# Tuning an antibody Fv against a DUF4439 protein

The target is a DUF4439 domain-containing protein from Propionibacteriales, possibly one domain of it: MTAGREALQRALAAEHAAVYGYGVVGGVLGEDSSLATTGYADHRGHRDRLIELIGADAVAAEPAYQLPFRVSNERQAERLGIEIEHRCAKVYAGVVSQTTGKHRMLAARSLAECAVRALDWGADPEPFPGLGD

The starting Fv, heavy chain (HC) and light chain (LC), is: VH: DVQLVESGGGLVQPGGSRKLSCAASGFTFSEYNMHWVRQAPEKGLEWVAYIDQDSDDIYYADTVKGRFTISRDNPKNTLFLQMTSLRSEDTAMYYCARARLDDDIGIYYMDVWGAGTTVTVSS VL: DIQLTQSPASLAVSLGQRVTISCRASESLEFRDRNDLQWYQQKPGQPPKLLIYAASYLESGVPARFSGSGSGTDFSLNIHPVEEDDIAMYFCQQSFTVHDTFGGGTKLEIK

Predicted structure:
């Protein structure tokens, strides 16, 4: 398995976790949150695209994921939204570094979308999205 | 009066098991998340475990994960801590504590504590 | 896990003086101008009792001579004027992550 293909699998794993996390966010914020609703739909779309690119060897989602903090109110749900987008941005930066051509361009687009969505949740602007610690 | 009363402590040999109970009264137990916190003799406080009101979210300290199980019986207003594979390092006073969420600021804190029950692990 | 470092480990002061206890977190506890840091008092032979939540909010029934301040990684508990009833251990605690942690404690004595 190539480094580029391994990077795509890590991005798929991150999208599986993101879909789960947005389920938690949406459960707390409810249907009135357009950020929660569109974020959920967007990450599902990215997940599906990666499954299509990877094919039969695509990694499966876990049944559930441990959260980094308790999420039971709006403040905590917004914090989780930021955490999801930061984690996904970091993974897509890895895909950019490990791929070329079409795969690199798709990863760069996804990285940018995650960075923008983090800002929409209220994260501080980052000069180098996906490259922080 | 809001009250938490722990029980089930005592002397146990290394490798043994023990189940602690925490009886709650004076509030609607099923609406609150709960903690176990322990304090070794002459030492500070160490968080042990957390359970939400529906038992959907359960978290453990790394030092007890795989050996301890937190649970609750909401109809009986009781919190439990099942301890197995006990070690001398588990010797402590065990407190149950009620978690409160302040709706305005969105922060959890432990507003009510029990008096504690002592577990001593000694050969 | 987030480490909380308290200082001093112990101190003795005269009645009526001011006490400041420090708590430093290994990571910021701040999100949207709120800090997930609490202060507890534990008198000899008693369970802990909540004093301050969210860095600076005084729990109901706690005397106004207790106050909390700080943000991010640096927090303080202030007691002024110190009274005999304040002889206790004091602990900071964070609830920012799922793995709560406590500071090592500060023992306050009256000299």
């Amino acid at each position: 398995m190539t480094a580029g293909r391994e990077a795509l699998q890590r991005a798929l794993a991150a999208e599986h976790a993101a879909v789960y996390g947005y389920g938690v966010v949406g459960g707390v914020l409810g249907e009135d949150s357009s950020l929660a609703t569109t974020g959920y739909a967007d990450h599902r779309g990215h997940r599906d695209r990666l499954i299509e690119l990877i094919g039969a060897d695509a990694v499966a989602a876990e049944p559930a994921y441990q959260l980094p903090f308790r999420v039971s109110n709006e403040r905590q749900a917004e914090r989780l939204g930021i955490e999801i987008e930061h984690r996904c941005a970091k993974v897509y930066a890895g895909v950019v570094s490990q791929t070329t051509g079409k795969h690199r361009m798709l990863a760069a687009r996804s990285l940018a979308e995650c960075a923008v969505r983090a800002l929409d949740w209220g994260a501080d602007p980052e000069p180098f999205p996906g490259l922080g610690d | 009066d809001v009250q938490l009363v722990e029980s089930g402590g005592g002397l146990v040999q290394p490798g043994g098991s023990r189940k602690l109970s925490c009886a709650a009264s004076g509030f609607t137990f099923s609406e609150y998340n709960m903690h176990w916190v322990r304090q070794a003799p002459e030492k500070g406080l160490e968080w042990v475990a957390y359970i939400d009101q529906d038992s959907d979210d359960i978290y453990y300290a790394d030092t007890v994960k795989g050996r301890f199980t937190i649970s609750r019986d909401n109809p009986k207003n009781t919190l439990f801590l099942q301890m197995t594979s006990l070690r001398s390092e588990d010797t402590a006073m065990y407190y149950c504590a009620r978690a409160r969420l302040d709706d305005d600021i969105g922060i959890y804190y432990m507003d009510v504590w029990g008096a504690g029950t002592t577990v001593t692990v000694s050969s | 896990d987030i480490q909380l470092t308290q200082s001093p480990a112990s101190l003795a002061v005269s009645l009526g003086q001011r006490v400041t206890i420090s708590c430093r977190a290994s990571e910021s506890l701040e999100f949207r101008d709120r800090n997930d840091l609490q202060w507890y008092q534990q008198k000899p032979g008693q369970p802990p009792k909540l004093l301050i939540y969210a860095a600076s909010y005084l729990e109901s029934g706690v005397p106004a001579r207790f106050s909390g301040s700080g943000s991010g990684t640096d927090f303080s508990l202030n007691i002024h004027p110190v009274e005999e009833d304040d002889i206790a251990m004091y602990f900071c605690q964070q609830s920012f992550t799922v793995h709560d942690t406590f500071g090592g404690g500060t023992k306050l004595e009256i000299k």

The site comprises a target loop from L67 to N73, a helical face bearing R75, Q76, E78, R79 and I82, and the stretch from W121 to D124. Initially, HC CDR-H3 lies against S72, N73 and R75, LC CDR-L1 covers the helix, and LC CDR-L3 runs from P68 and R70 across to R79.

Binder residues always carry HC or LC, and numbering is sequential along each chain, not by an antibody scheme. Every structure and binding effect here is computed, not measured. Each candidate is built on and compared with the incumbent, the best design so far.

## The helical face and its neighboring loop

The first candidate combines HC Y108→E, LC F31→E, LC F96→Y and LC T97→S, and scores below the starting design. It cannot be placed reliably, so its contacts are unknown. The substitutions affect an aromatic ring spanning R75, R79 and I82 (LC F31) and contacts with S72, R79 and R70, but none can be singled out.

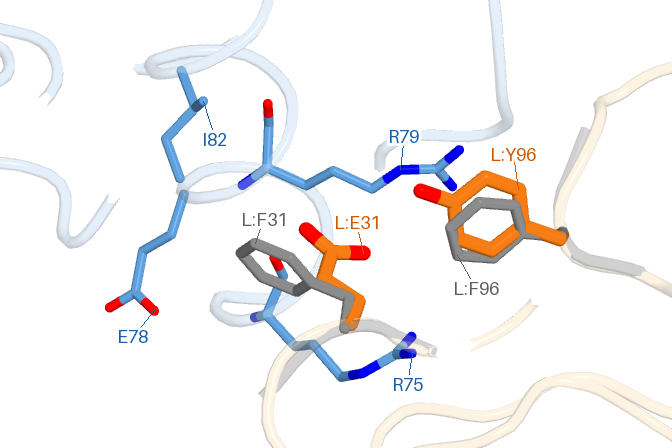
LC F31→E and LC F96→Y overlaid on the earlier pose near R75, E78, R79 and I82, with old side chains gray, new ones orange and target residues blue. Only one of the repeated predictions is pictured each time, with dashes for its possible hydrogen bonds; the discussion ignores those that don't recur across predictions.

With LC R34→Y, predicted binding is greatly improved. The arginine only grazes R75, whereas the tyrosine hydrogen-bonds to it through backbone. HC Y59 also settles against R70, although the LC D36 salt bridge to R75 and backbone bonds from CDR-L3 are lost. Removing a positive charge beside R75 plausibly helps. This becomes the incumbent.

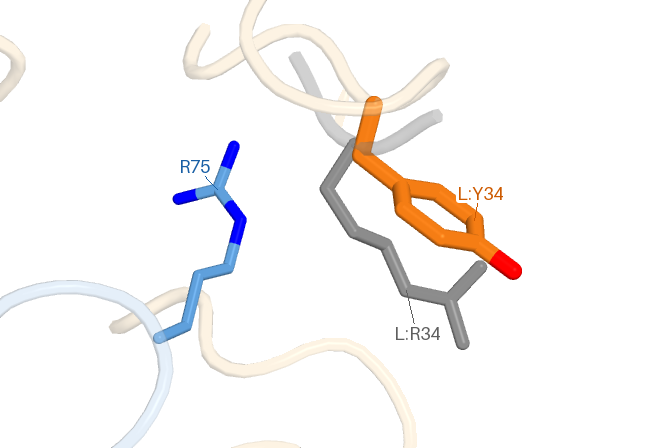
LC R34→Y beside target R75.

Together, HC S55→G, HC D57→V, LC S95→T and LC F96→Y are computed to be strongly unfavorable. Faint contacts from HC D57 to V71 and LC S95 to R70 vanish, while LC Y96 holds R79 as before. Contacts around R70 and R75 reshuffle in both directions, without clearly explaining so large a drop.

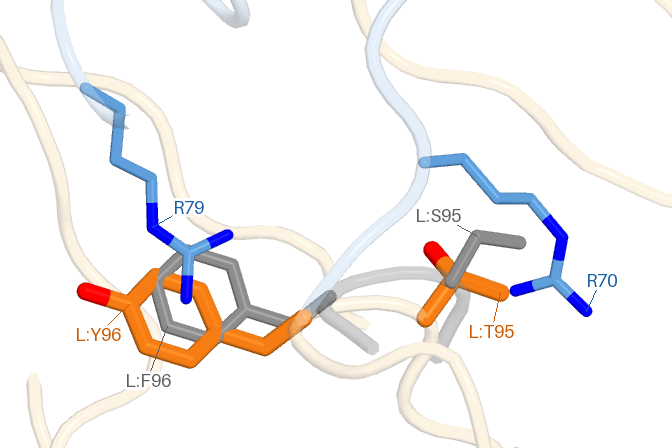
LC F96→Y and LC S95→T with target R70 and R79.

HC L101→D, LC Y57→N, LC F96→Y and LC V98→A leave predicted binding essentially unchanged. The aspartate turns a marginal contact with N73 into hydrogen bonds to S72 and N73, and LC A98 adds a backbone bond to P68. LC position 57 stays off the target, while HC I105 and HC I107 release R75. Gains and losses may cancel, and the incumbent stays.

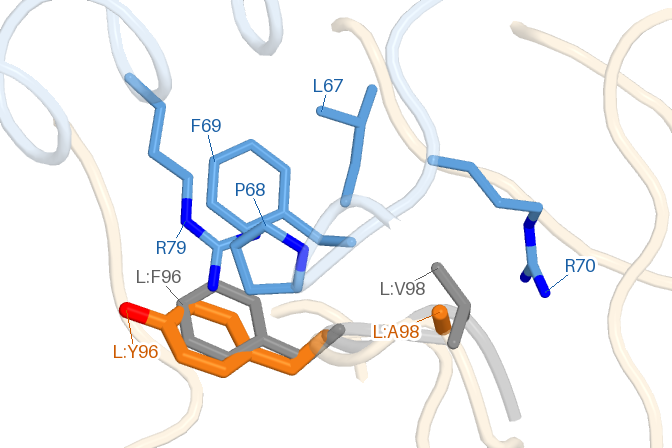
LC V98→A and LC F96→Y with target L67 to R70 and R79.

## Around R70, S72 and N73

HC Y108→E alone is expected to reduce affinity sharply. In the incumbent, this CDR-H3 tyrosine brushes S72, N73 and Q76; the glutamate only brushes S72. A likely cost is placing a charge at the interface without a partner to compensate for the water it sheds.

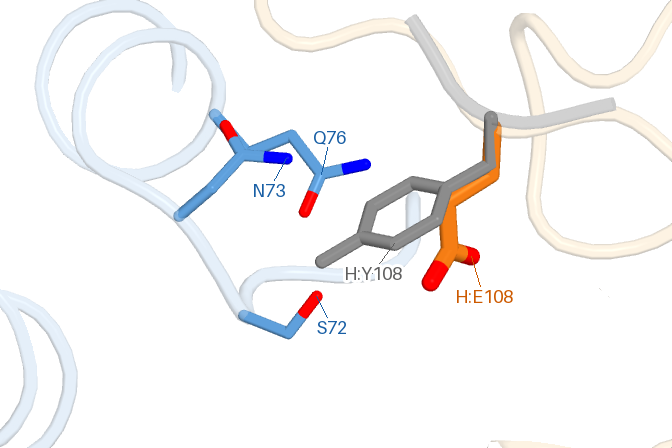
HC Y108→E near target S72, N73 and Q76.

The next candidate, with HC L101→D, HC I105→T, HC Y108→E and LC Y57→N, scores above the incumbent. Here HC E108 forms a salt bridge with R70, and HC D101 hydrogen-bonds to N73. HC N33 gains a bond to S72 and HC G106 one to Q76, while HC T105, HC I107 and LC F31 loosen their hold on R75.

The glutamate's value evidently depends on context, perhaps because the accompanying changes let it reach R70. No single substitution can take the credit, and all four are carried forward.

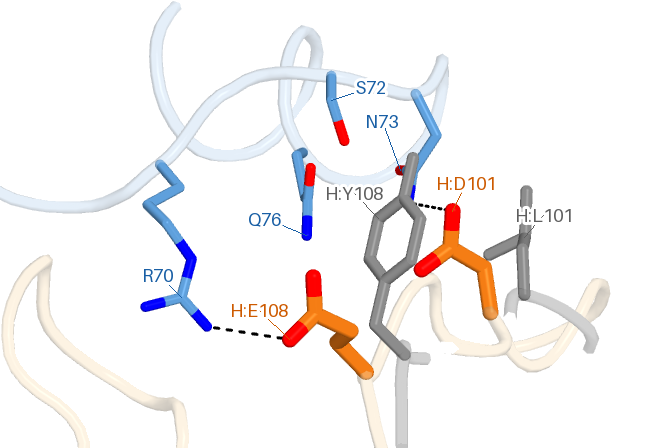
HC Y108→E and HC L101→D with target R70, S72, N73 and Q76.

Lengthening a CDR-L3 acid with LC D100→E reduces predicted binding. The salt bridge to R70 survives, the longer side chain also rests against that arginine, and LC V98 gains a backbone bond to P68. The contacts do not explain the loss, though glutamate's extra flexibility could carry a cost.

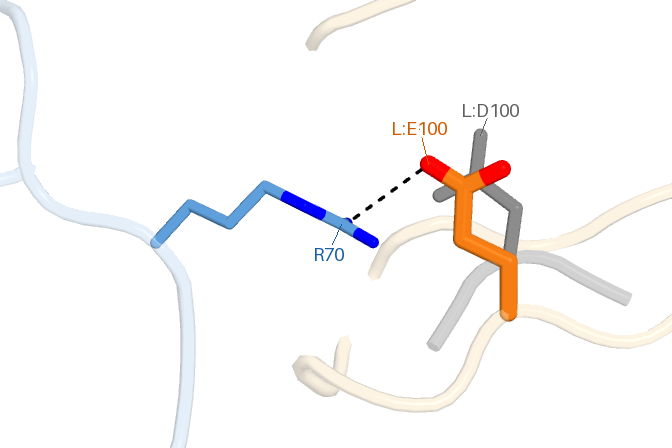
LC D100→E beside target R70.

## Across the helix and the CDR-H3 contacts

LC F31→E, LC R32→E, LC S95→Q and LC F96→L score far below the incumbent. LC E31 gains a salt bridge to R79 but gives up I82. LC R32 pairs with E78 and bonds to the W121 backbone; its replacement does neither, touching I82 and bringing negative charge close to D124. LC L96 retains R79, but the bridge from HC E108 to R70 disappears. The charge reversal is a reasonable suspect, though not isolated here.

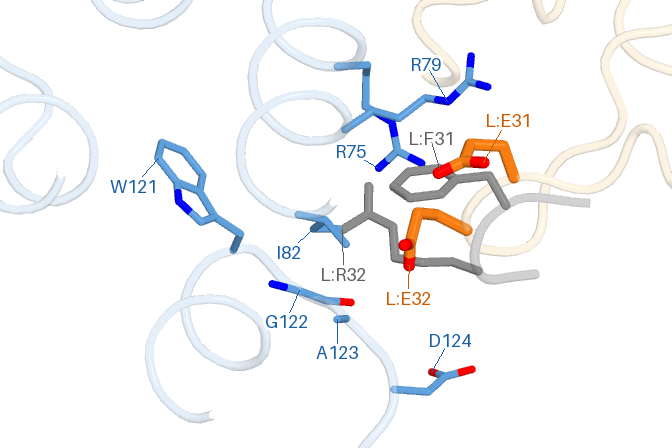
LC R32→E and LC F31→E with target R75, R79, I82 and W121 to D124.

Predicted binding is about the same after HC D101→Y. A hydrogen bond to N73 gives way to ring contact with that residue, and HC E108 picks up a bond to S72. The position seems to accept either kind of interaction. The incumbent keeps its aspartate.

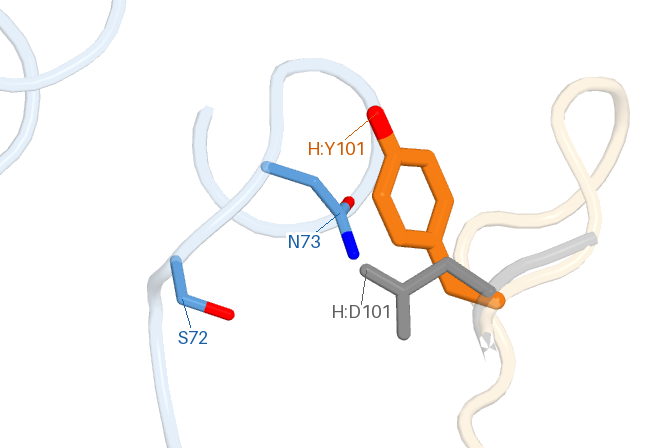
HC D101→Y near target S72 and N73.

On its own, LC F96→Y is computed to be unfavorable. Both rings lie against R79 with a backbone hydrogen bond, and tyrosine adds a further hydrogen bond to it. Perhaps that bond does not repay the cost of desolvating a hydroxyl; the contacts alone would suggest a gain.

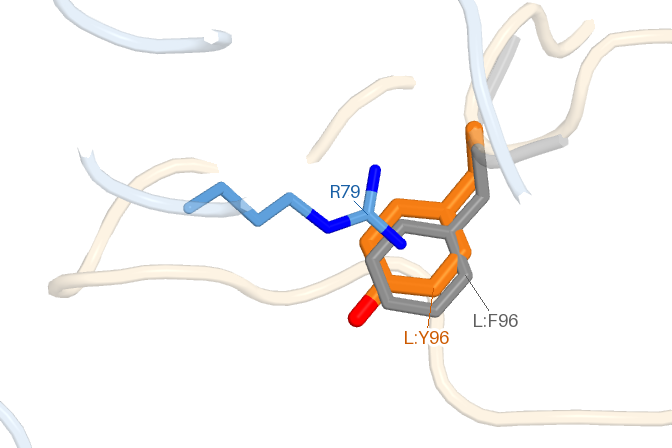
LC F96→Y against target R79.

A candidate carrying HC Y50→W, HC G106→N, LC R32→V and LC T97→V scores well below the incumbent, by a large margin. No dependable binding arrangement emerges. In the incumbent, HC Y50 rests on R70, HC G106 makes backbone bonds to N73 and Q76, and LC R32 engages E78. Added bulk or the lost charge could each be responsible.

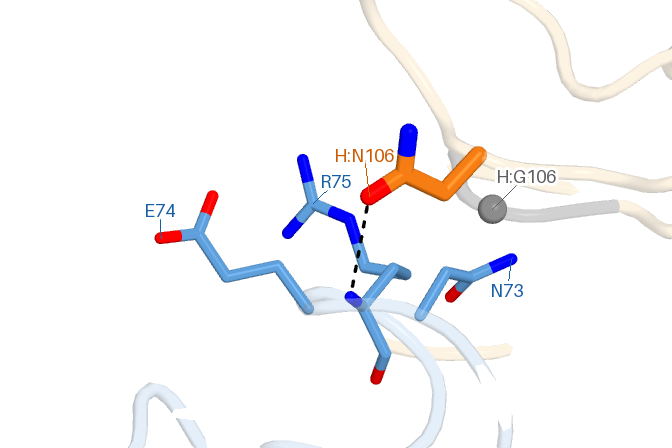
HC G106→N near target N73, E74 and R75.

Trimming HC I107→V is expected to reduce affinity. The isoleucine has no persistent target contact, and the valine only skims R75. HC T105 and LC F31 regain contacts with R75, but HC G106 loses its bond to Q76. This suggests that the isoleucine helps shape CDR-H3.

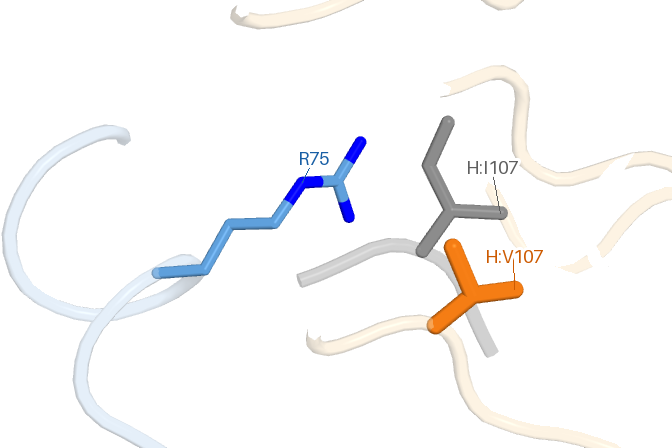
HC I107→V near target R75.

## The E78 edge and the R70 surroundings

LC R32→G scores below the incumbent. Glycine makes no lasting contact, so both the E78 salt bridge and the hydrogen bond to the W121 backbone go. This isolated substitution supports a long, positive side chain at the site's acidic edge, although added loop flexibility may also contribute.

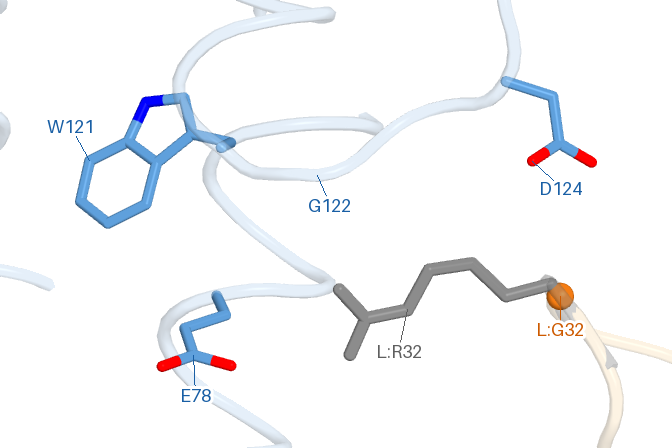
LC R32→G with target E78, W121, G122 and D124.

Predicted binding is reduced by the combination of HC H35→N, HC Y59→R, LC F96→M and LC D100→T. HC R59 leaves R70 and merely approaches Q66 and L67, LC T100 offers a hydrogen bond in place of the salt bridge, and LC V98 no longer rests against R70. LC M96 keeps the R79 contacts, and HC position 35 remains peripheral. Weaker enclosure of R70 is the simplest reading.

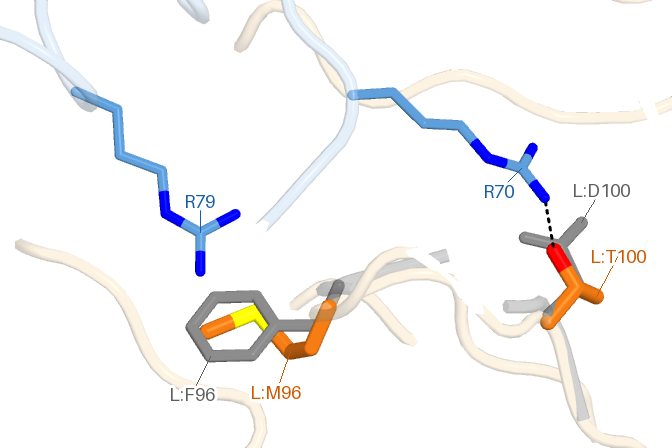
LC F96→M and LC D100→T with target R70 and R79.

HC D57→K, HC D104→N, LC F31→H and LC R32→N are computed to be highly unfavorable as a set. The binding mode is too uncertain to read contacts from. The substitutions remove acids near V71 and R75 and alter the CDR-L1 pair that covers R79, I82 and E78, leaving several possible causes.

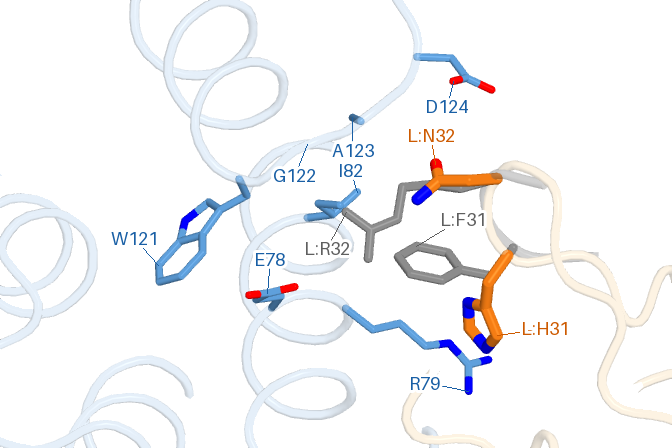
LC R32→N and LC F31→H overlaid on the earlier pose near target E78, R79, I82 and W121 to D124.

## CDR-H3 and its neighboring loops

HC Y109→I is expected to enhance affinity. Neither side chain maintains contact with the target, but neighboring HC E108 gains hydrogen bonds to S72 and Q76, while HC D101 exchanges its hydrogen bond for close contact with N73. The effect is presumably indirect, through the positioning of CDR-H3. This candidate takes over as incumbent.

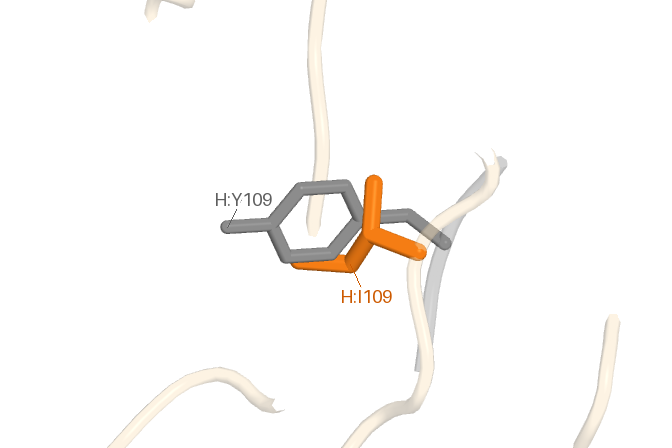
HC Y109→I, with no target residue close enough to be drawn.

With HC N33→Q, HC D103→E, LC F96→Y and LC V98→A, predicted binding is reduced. The lengthened HC residues keep their bonds to S72 and R75, and LC Y96 keeps R79. LC A98 retains F69 and its backbone bond but loses side-chain contact with R70, and LC R32 slips off G122. The set includes the tyrosine already unfavorable alone, so the others' effects are unclear. The incumbent stands.

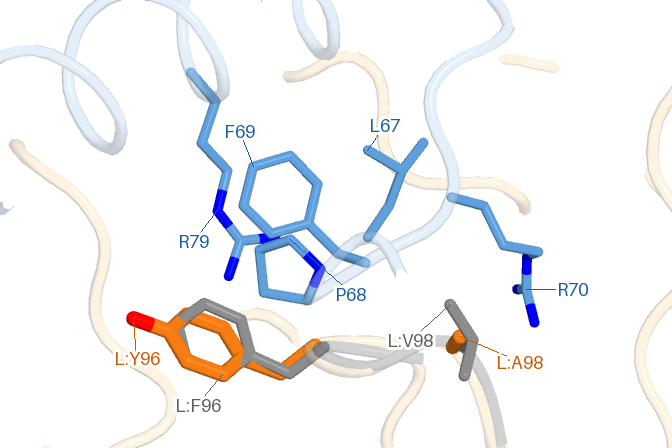
LC V98→A and LC F96→Y with target L67 to R70 and R79.

## What this target wants

The best design carries LC R34→Y, LC Y57→N, HC L101→D, HC I105→T, HC Y108→E and HC Y109→I. Its predicted binding is far better than that of the start, with a confidently modelled interface: VH: DVQLVESGGGLVQPGGSRKLSCAASGFTFSEYNMHWVRQAPEKGLEWVAYIDQDSDDIYYADTVKGRFTISRDNPKNTLFLQMTSLRSEDTAMYYCARARDDDDTGIEIMDVWGAGTTVTVSS VL: DIQLTQSPASLAVSLGQRVTISCRASESLEFRDYNDLQWYQQKPGQPPKLLIYAASNLESGVPARFSGSGSGTDFSLNIHPVEEDDIAMYFCQQSFTVHDTFGGGTKLEIK

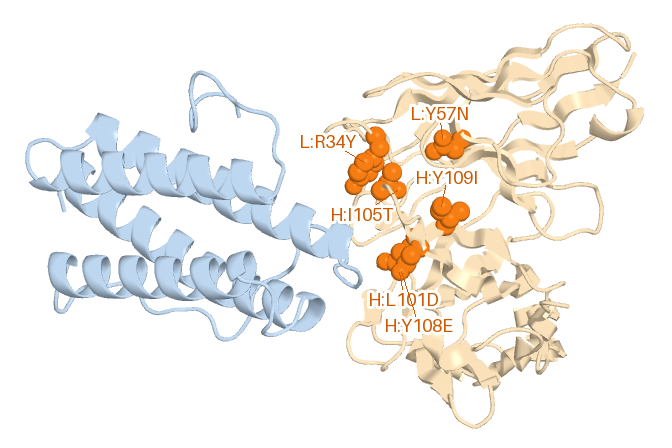
The final complex, target pale blue and binder pale orange, with side chains that differ from the start as orange spheres.

The predictions favor surrounding R70 with acids at LC D100 and HC E108, aromatic rings at HC Y50 and HC Y59, and the hydrophobic LC V98, which also covers F69. HC E108 is favored only in a setting where it reaches R70. The polar S72, N73 and Q76 are met by HC N33, HC E108 and the backbone of HC G106, while HC position 101 accepts aspartate or tyrosine. Behind these contacts, isoleucine is preferred at HC positions 107 and 109.

On the helix, the predictions favor tyrosine over arginine at LC position 34 near R75, and retain LC F31 and LC F96 against R79, with the former also covering I82. LC R32 is worth keeping near the acidic edge, although in the final model it contacts I82 and G122 instead of bridging to E78.

They argue against unpaired charges, stripping LC R32, lengthening LC D100 and adding a hydroxyl to LC F96. Those last two add contacts yet lower predicted binding, so a busier interface is not necessarily a better one.